The target is the barnase inhibitor barstar from Actinomadura coerulea.

Target sequence: MTSPPHWLTLTSDPVPGAVDGHACRTRAAFFHEAARALDLPDYFGHNWDALLDCLRDLDQPALTVARADELLAEEDPRDLAILLEILAEREVPTTFAAAPERMPVLRTRLAAALP
Starting binder, a nanobody, with residues counted one by one along the chain: EVQLQASGGGLVQAGGSLRLSCAASGRVLILRTVAWFRQAPGKEREFVTAIGWSDGSTSYTDSVKGRFTISRDNAKNTVYLEMNSLKPEDTAVYYCATSLDDSSSDIWSQSRAKYWGQGTQVTVSS

This is the structural model for those sequences.
């Protein structure tokens, strides 16, 4: 894999207002932060099936993650793959940020998880 | 997306056995829970059984407990349904479906299943 899909941007620049991957090492923490960041409705069920349903209904959703090398890092690698599949379905504009020294870790995880 | 293919249906006499297969292809990395549903003529599609892809946990609707066994072969990306002691009321089109979540012990509704396979007909004669 030589480059990410067009809907996914990797950067080492600061990303204000992002979901913090360090705070989202688990699935539960990610769902909590994503609900805030995407303004998901109160009935959001905090699971992958529910996230997919919500994203299908949103107008122009977009996601930015700081310290993305740590996102879901305590979970089964399948969780990151599921997130990327959900984002890919609508080609949700997504920015993953990581420090330059952490970018190789992020790229390795993405290579294994991307469609 | 993941593609699911159900197979193994057929005609069997009451008391007989059948084995259904649900083979997954495409984005198999995203499989978390695989479930079987069935639909008899003129009836709503109903949940039969489910298995968690990673942990192997299972759940069954009451009418099939002790007669049906769900299993998985992760190396082949395939789920199996062993159906024993078949009854005429088991006659239906059987569908496999998948969810992006691990909750194989949840009571499944059709709205939880995100990807569906084509069905396979099971007919149990008296």
């Amino acid at each position: 894999m030589t480059s990410p899909p067009h809907w996914l941007t990797l950067t080492s620049d600061p990303v204000p207002g992002a979901v913090d991957g360090h705070a989202c090492r688990t699935r539960a923490a990610f769902f909590h932060e994503a609900a805030r960041a995407l303004d998901l409705p109160d009935y959001f069920g905090h699971n992958w099936d529910a996230l997919l349903d919500c994203l299908r209904d949103l107008d122009q959703p977009a996601l930015t993650v700081a310290r993305a090398d740590e996102l879901l890092a305590e979970e089964d690698p399948r969780d990151l793959a599921i997130l990327l599949e959900i984002l890919a379905e609508r080609e949700v504009p997504t920015t993953f940020a990581a420090a330059p020294e952490r970018m190789p870790v992020l790229r390795t995880r993405l290579a294994a998880a991307l469609p | 997306e993941v593609q699911l293919q159900a197979s193994g249906g057929g005609l069997v006499q009451a008391g007989g056995s059948l084995r259904l297969s649900c083979a997954a292809s495409g984005r198999v990395l995203i499989l978390r829970t695989v479930a079987w549903f069935r639909q008899a003529p003129g009836k709503e599609r109903e949940f039969v059984t489910a298995i968690g892809w990673s942990d192997g946990s299972t759940s069954y609707t009451d009418s099939v407990k002790g007669r049906f066994t769900i299993s998985r072969d992760n190396a082949k990306n395939t789920v199996y349904l062993e159906m024993n002691s078949l009854k005429p009321e088991d006659t239906a089109v059987y569908y496999c479906a998948t969810s992006l979540d691990d909750s194989s012990s949840d009571i499944w509704s059709q709205s939880r299943a995100k990807y569906w396979g084509q069905g396979t007909q099971v007919t149990v004669s008296s």

Every structure and outcome given here is computed by a model; none has been measured in a laboratory.

Q: What does p.Leu29Asn/p.Lys114Arg do to the starting design? Leu29, in the binder's CDR1, lies against the target's Arg78 and Ala81. Lys114, in CDR3, rests on Asp49 and Leu52 and forms a salt bridge with Asp53.

A: The pair is predicted to bind more weakly, so the starting design stays. Asn29 keeps only a backbone hydrogen bond to Arg78. Arg114 pairs with both Asp49 and Asp53, but the binder's Arg112 loses its own salt bridge with Asp49. Perhaps little charge pairing is gained overall, while some greasy contact at 29 is lost.

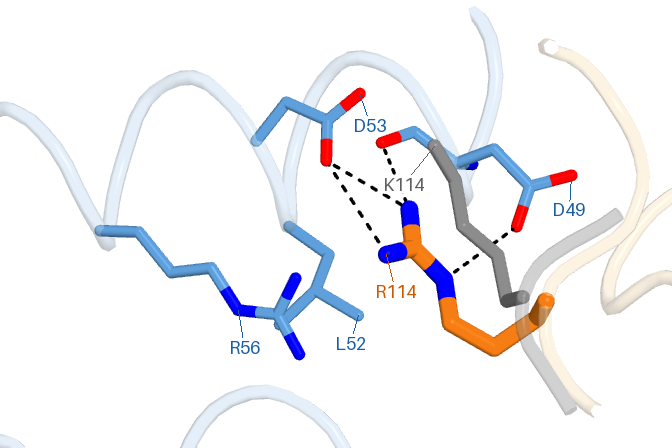
Close-up of p.Lys114Arg with the target's Asp49, Leu52, Asp53 and Arg56; the old side chain is gray, the new one orange and the target's residues blue. Throughout, dashed lines are the polar contacts of just the one model drawn; the description keeps to bonds found in a majority of the models.

Q: What follows from p.Leu100Tyr/p.Ala113Met/p.Lys114Arg, all in CDR3? Leu100 sits against the target's Trp48, Ile82 and Ile86, with a backbone hydrogen bond to Asp49. Ala113 has no lasting contact, and Lys114 is as described above.

A: This version is predicted to bind more tightly, and all three mutations enter the working design. Tyr100 keeps its three hydrophobic neighbors and adds Glu85, though its backbone bond to Asp49 goes. Arg114 pairs with Asp49 and Asp53, this time without costing Arg112 its bridge. Met113 still touches nothing steadily. An aromatic ring beside Trp48 probably suits this patch, but the round cannot divide the credit.

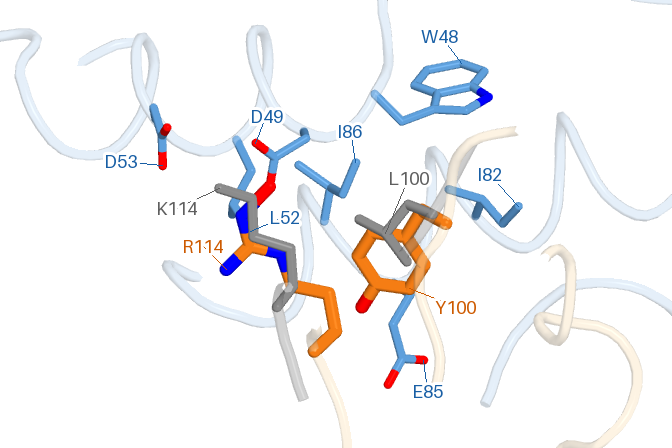
Close-up of p.Leu100Tyr and p.Lys114Arg with the target's Trp48, Asp49, Leu52, Asp53, Ile82, Glu85 and Ile86.

Q: How does the working design respond to p.Leu29Asn/p.Ser99Asn? Leu29 touches Arg78 and Ala81 and makes a backbone hydrogen bond to Arg78. Ser99, in CDR3, has no lasting contact with the target.

A: Much weaker binding is predicted, and neither mutation is kept. Asn29 holds the backbone bond to Arg78, and its side chain adds a hydrogen bond to the backbone of Ala112. Asn99 only grazes Asp49. The contacts do not account for so large a drop; a bulkier residue at 99 may fit poorly.

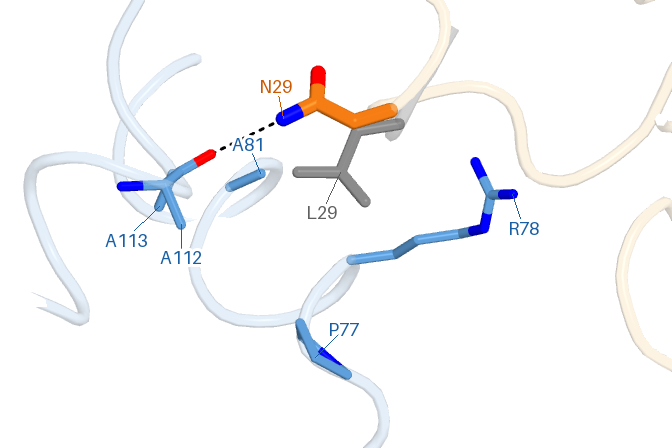
Close-up of p.Leu29Asn with the target's Pro77, Arg78, Ala81, Ala112 and Ala113.

Q: What if p.Leu29Asn comes with p.Leu31Ile instead? Leu29 has the contacts just given, and Leu31, also in CDR1, offers a backbone hydrogen bond to the target's Arg78.

A: The working design now takes up both mutations, since the pair is predicted to bind more tightly. Asn29 gives up its contacts with Arg78 and Ala81 for a side-chain hydrogen bond to the backbone of Ala112. Ile31 makes the same backbone bond as Leu31 did. Nothing in these contacts clearly explains the gain, or says which mutation brings it.

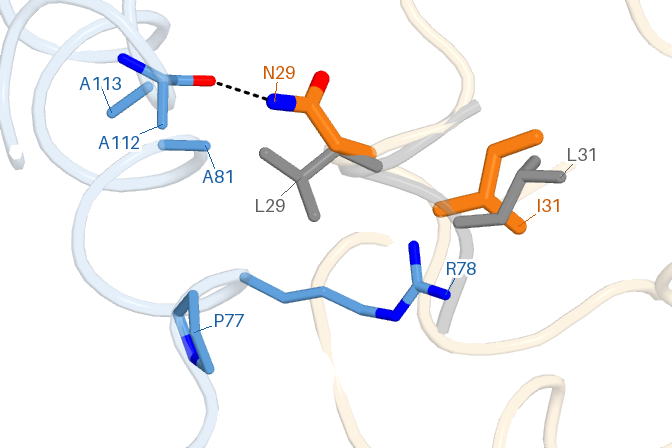
Close-up of p.Leu29Asn and p.Leu31Ile with the target's Pro77, Arg78, Ala81, Ala112 and Ala113.

Q: What is the effect of p.Ile30Thr/p.Ile107Leu? Ile30, in CDR1, nestles against the target's Ala81, Ile82 and Glu85. Ile107, in CDR3, has no lasting contact.

A: The predicted binding is weaker, and the working design is unchanged. Thr30 still reaches the same three residues, and Leu107 remains out of contact. Glu1 gains a backbone hydrogen bond to Glu85, while Tyr115 loses its hydrogen bond to that residue. Threonine is smaller and more polar than isoleucine, so it may fill the space beside Ala81 and Ile82 less well.

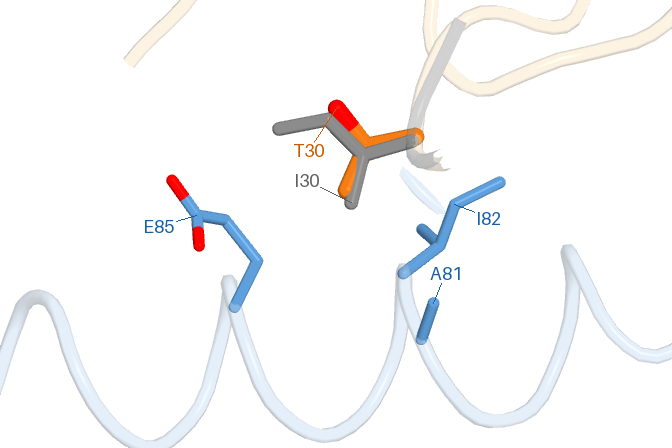
Close-up of p.Ile30Thr with the target's Ala81, Ile82 and Glu85.

Q: What happens with p.Arg27Thr/p.Ile31Gln in CDR1? The binder's Arg27 forms a salt bridge with the target's Glu85, hydrogen-bonds to the backbone of Ala113 and lies along Pro115. Ile31 makes its backbone bond to Arg78.

A: The model expects far weaker binding and no longer places the binder with confidence, so there are no new contacts to read. The working design stands. Threonine carries no charge to answer Glu85, which probably matters, though the change at 31 may share the blame.

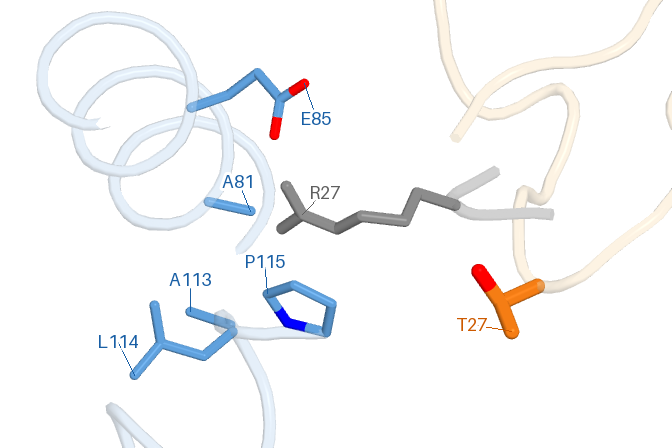
Close-up of p.Arg27Thr, laid onto the earlier design's pose, with the target's Ala81, Glu85, Ala113, Leu114 and Pro115.

Q: And p.Arg27Ile/p.Ile31Arg, which puts a greasy residue at 27 and a positive charge at 31? The residues replaced have the same contacts as in the previous round.

A: Again the design is predicted to bind much more weakly, again without a trustworthy placement, and it is set aside. Isoleucine, like threonine, cannot pair with Glu85. An arginine at 31 might also be repelled by the target's Arg78, but the round does not separate the two effects.

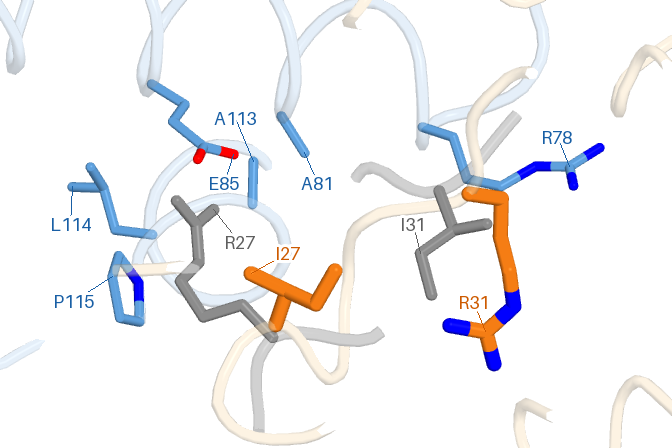
Close-up of p.Arg27Ile and p.Ile31Arg with the target's Arg78, Ala81, Glu85, Ala113, Leu114 and Pro115.

Q: What does p.Asn29Leu/p.Ser109Lys do? Asn29 hydrogen-bonds through its side chain to the backbone of the target's Ala112. Ser109, in CDR3, has no lasting contact.

A: Tighter binding is predicted, and both mutations join the working design, which keeps Ile31. Leu29 recovers its place against Arg78 and Ala81, along with the backbone bond to Arg78. Lys109 touches nothing steadily, though its positive charge may be mildly attracted to a target rich in acidic residues. Either mutation could be responsible.

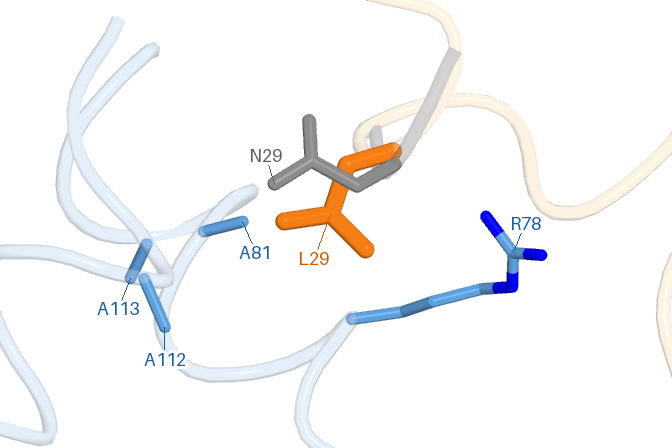
Close-up of p.Asn29Leu with the target's Arg78, Ala81, Ala112 and Ala113.

Q: How does p.Leu29Asn/p.Ser99Asn fare in this newer background? Leu29 has the contacts just described, and Ser99 still has none that last.

A: Predicted binding falls steeply, so the working design does not change. Asn29 swaps the contacts with Arg78 and Ala81 for a hydrogen bond to the backbone of Ala112, and Asn99 finds no steady partner. Losing the greasy contact at 29 may contribute, but it hardly seems enough to explain the size of the fall.

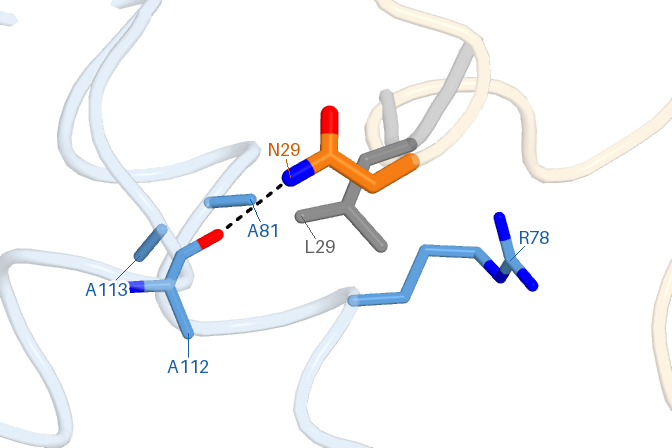
Close-up of p.Leu29Asn with the target's Arg78, Ala81, Ala112 and Ala113.

Q: What comes of p.Ile30Thr/p.Ile31Leu/p.Arg32Tyr, three neighbors in CDR1? Ile30 rests on Ala81, Ile82 and Glu85, and Ile31 brushes Arg78. Arg32 forms a salt bridge with Asp79, although it also sits near the target's like-charged Arg27.

A: Far weaker binding is predicted, and none of the three is kept. The whole binder shifts. Thr30 and Leu31 make only slight contacts, while Tyr32 hydrogen-bonds to Glu85. Tyr100 gains contact with Asp49, but the binder's Arg27 lets go of Ala113 and Pro115. Loss of the charge opposite Asp79 is one likely factor among several.

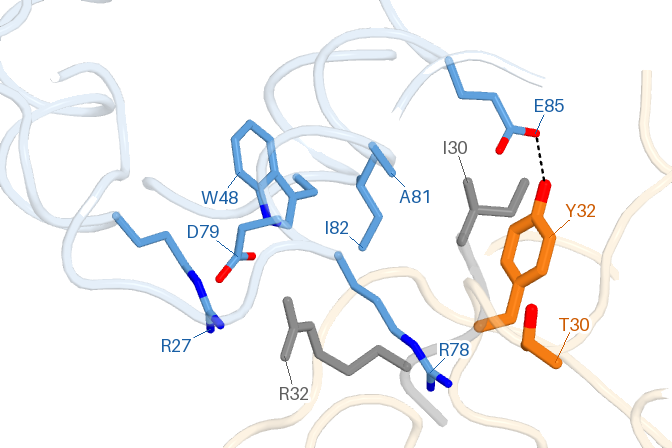
Close-up of p.Arg32Tyr and p.Ile30Thr with the target's Arg27, Trp48, Arg78, Asp79, Ala81, Ile82 and Glu85.

Q: What about p.Leu29Asn/p.Ile30Thr? Leu29 lies against Arg78 and Ala81 and bonds to Arg78 through its backbone; Ile30 covers Ala81, Ile82 and Glu85.

A: The pair is predicted to bind more weakly and is dropped. Asn29 retains just the backbone bond, and Thr30 no longer reaches Glu85. Ile31 gains a backbone bond to Arg78, while Tyr115 loses its hydrogen bond to Glu85. Two greasy side chains have become smaller or more polar, which plausibly thins the contact around Ala81.

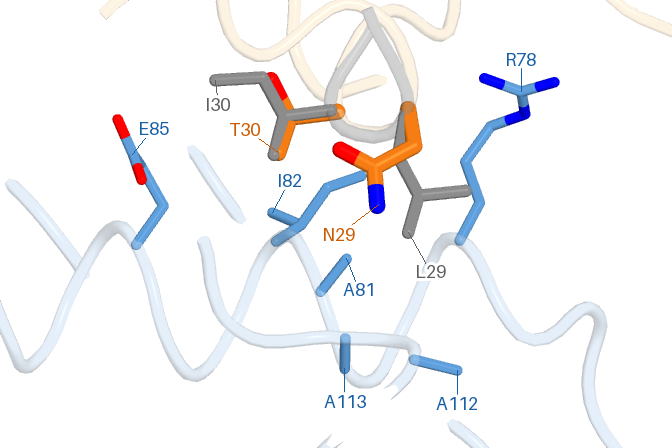
Close-up of p.Ile30Thr and p.Leu29Asn with the target's Arg78, Ala81, Ile82, Glu85, Ala112 and Ala113.

Q: What does p.Arg32Leu/p.Ser99Asn change? Arg32 pairs with Asp79 close to the target's Arg27, and Ser99 has no lasting contact.

A: Much weaker binding is what the model expects, and the working design holds. Leu32 settles against Arg78 and Ile82, but the salt bridge is gone. Elsewhere, Ser54 loses its hydrogen bond to Arg78, and Asp101 its hold on Trp48. An uncharged leucine cannot replace the pairing with Asp79, though Asn99 may also do harm.

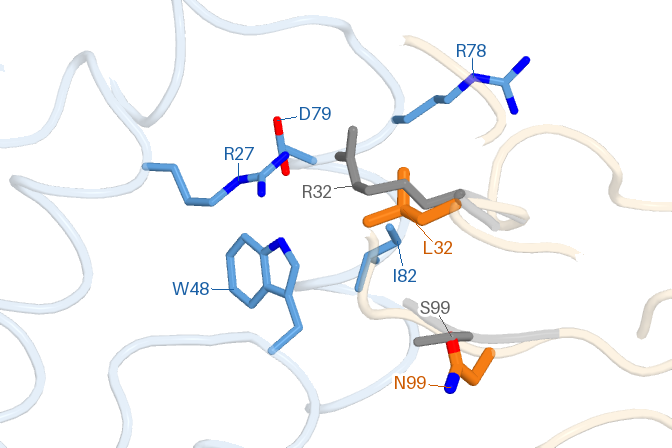
Close-up of p.Arg32Leu and p.Ser99Asn with the target's Arg27, Trp48, Arg78, Asp79 and Ile82.

Q: And p.Ile30Leu/p.Asp102Pro? Ile30 sits on Ala81, Ile82 and Glu85, while Asp102, in CDR3, forms a salt bridge with the target's Arg27.

A: The combination goes no further, as it is predicted to bind far more weakly. Leu30 preserves all three contacts. Pro102 merely skims the target's Arg27, and the backbone bonds from Val28 and Leu29 to Arg78 disappear. The missing negative charge at 102 is the likelier culprit, though not an isolated one.

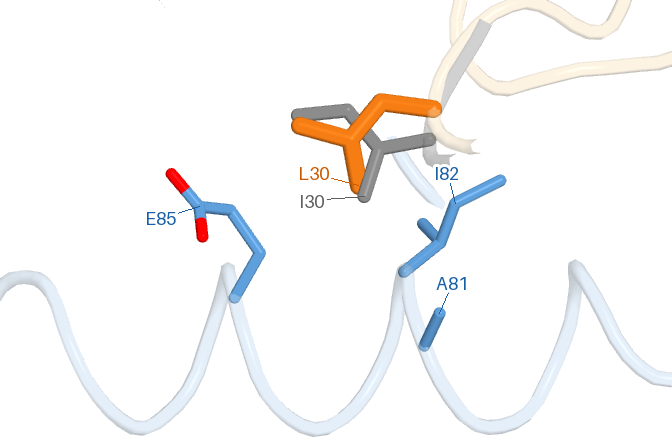
Close-up of p.Ile30Leu with the target's Ala81, Ile82 and Glu85.

Q: What is the result of p.Ser99Asn/p.Asp101Ser in CDR3? Ser99 has no lasting contact. Asp101 lies against Asn47 and Trp48 and hydrogen-bonds to the backbone of Trp48 and Asp49.

A: Predicted binding drops sharply, and the working design is retained. Ser101 keeps hydrogen bonds to Asp49 but leaves Asn47 and Trp48, and Asn99 just meets Asp49. The smaller serine probably covers less of the target, with Asn99 again a possible contributor.

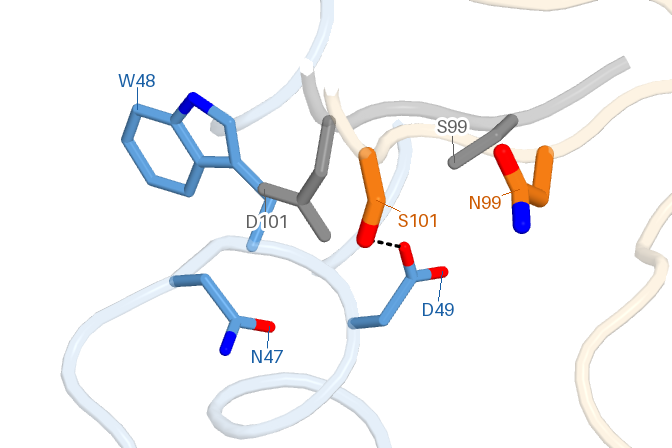
Close-up of p.Asp101Ser and p.Ser99Asn with the target's Asn47, Trp48 and Asp49.

Q: How does p.Ile30Thr/p.Ser99Asn behave? Ile30 has its usual three neighbors, Ala81, Ile82 and Glu85, and Ser99 has no steady one.

A: It is predicted to bind much more weakly and is not adopted. Thr30 still meets all three residues, Asn99 meets none, and Tyr100 even gains a hydrogen bond to Glu85. The contacts leave this result unexplained.

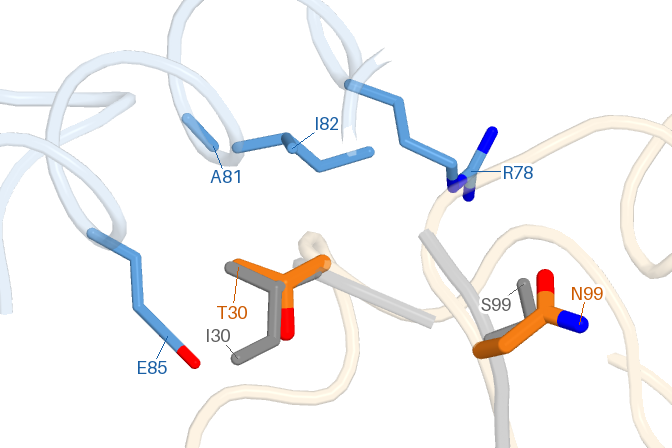
Close-up of p.Ile30Thr and p.Ser99Asn with the target's Arg78, Ala81, Ile82 and Glu85.

Q: What of p.Leu29Lys/p.Ile30Trp/p.Asp102Gln? Leu29 touches Arg78 and Ala81, Ile30 touches Ala81, Ile82 and Glu85, and Asp102 pairs with the target's Arg27.

A: The model predicts far weaker binding and cannot settle on a reliable placement, so the working design remains. Lysine near Arg78 brings like charges together, and glutamine lacks the charge to pair with the target's Arg27. Either could hurt, as could the large tryptophan.

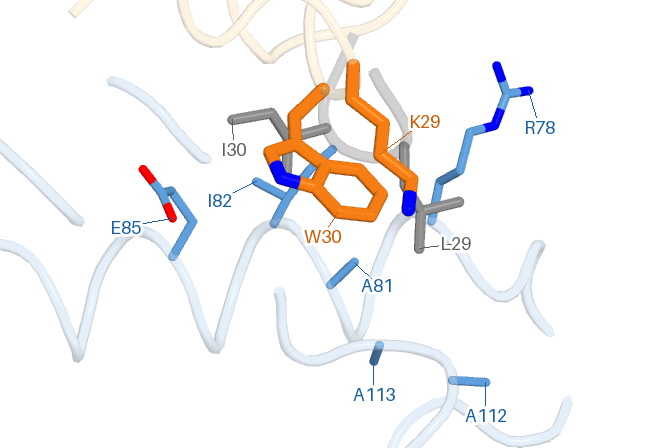
Close-up of p.Ile30Trp and p.Leu29Lys with the target's Arg78, Ala81, Ile82, Glu85, Ala112 and Ala113.

Q: What does p.Ile30Thr/p.Ser111Asp do? Ile30 lies on Ala81, Ile82 and Glu85; Ser111, in CDR3, lightly meets Asp49.

A: Weaker binding is predicted, and the pair is left out. Thr30 keeps only Ala81, while Ile31 gains a backbone bond to Arg78. Asp111 still lightly meets Asp49, where two negative charges probably repel each other. The smaller residue at 30 may add to the loss.

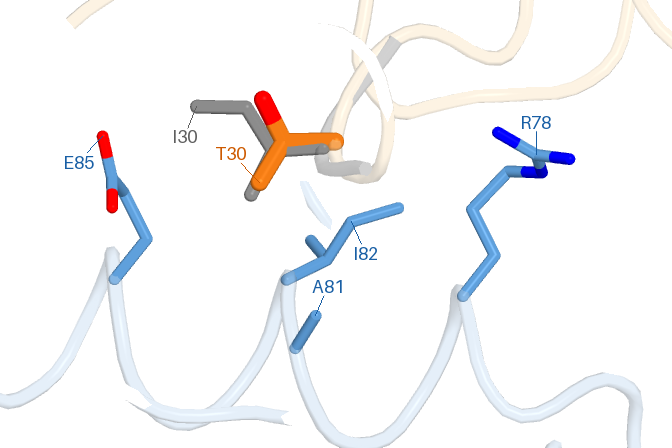
Close-up of p.Ile30Thr with the target's Arg78, Ala81, Ile82 and Glu85.

The best design overall is the one reached with p.Asn29Leu/p.Ser109Lys. Relative to the start it carries p.Leu31Ile/p.Leu100Tyr/p.Ser109Lys/p.Ala113Met/p.Lys114Arg, and it is predicted to bind far more tightly.

Best design: EVQLQASGGGLVQAGGSLRLSCAASGRVLIIRTVAWFRQAPGKEREFVTAIGWSDGSTSYTDSVKGRFTISRDNAKNTVYLEMNSLKPEDTAVYYCATSYDDSSSDIWKQSRMRYWGQGTQVTVSS

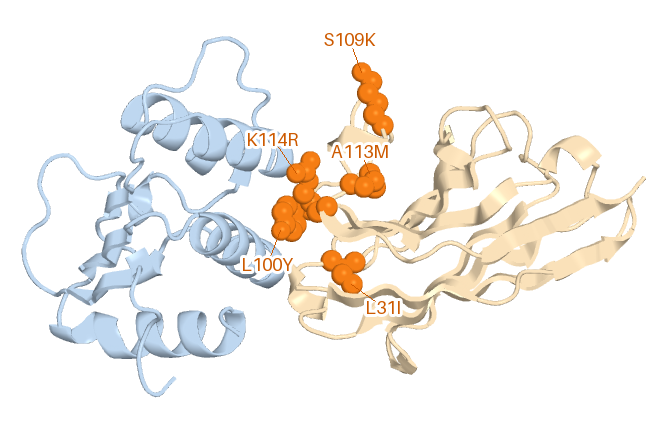
The whole complex, with the target pale blue, the binder pale orange and the side chains that differ from the start shown as orange spheres.

What does this target want from a binder? The predictions favor charges matched to its own. In CDR1, that means arginine at 27 for Glu85 and at 32 for Asp79; in CDR3, aspartate at 102 for the target's Arg27, and arginines at 112 and 114 for Asp49. Every replacement tried at 27, 32 or 102 is predicted to be much worse, though always alongside another mutation. Position 112 was never varied.

Between these charges, the predictions favor greasy or aromatic side chains: isoleucine at 30 over Ala81 and Ile82, and tyrosine at 100 beside Trp48, Ile82 and Ile86. Threonine at 30 loses in every combination tried. Position 29 is less clear: leucine makes the fuller contact, yet asparagine also appears in one improving pair. Aspartate at 101 looks worth keeping for its hold on Asn47 and Trp48.

The clearest thing to avoid is asparagine at 99. Every combination containing it is predicted to be far worse, even where the contacts barely change, although it was never tested alone. Also best avoided are uncharged residues where a salt bridge is needed, and added charges facing their own kind, such as lysine near Arg78 or aspartate near Asp49.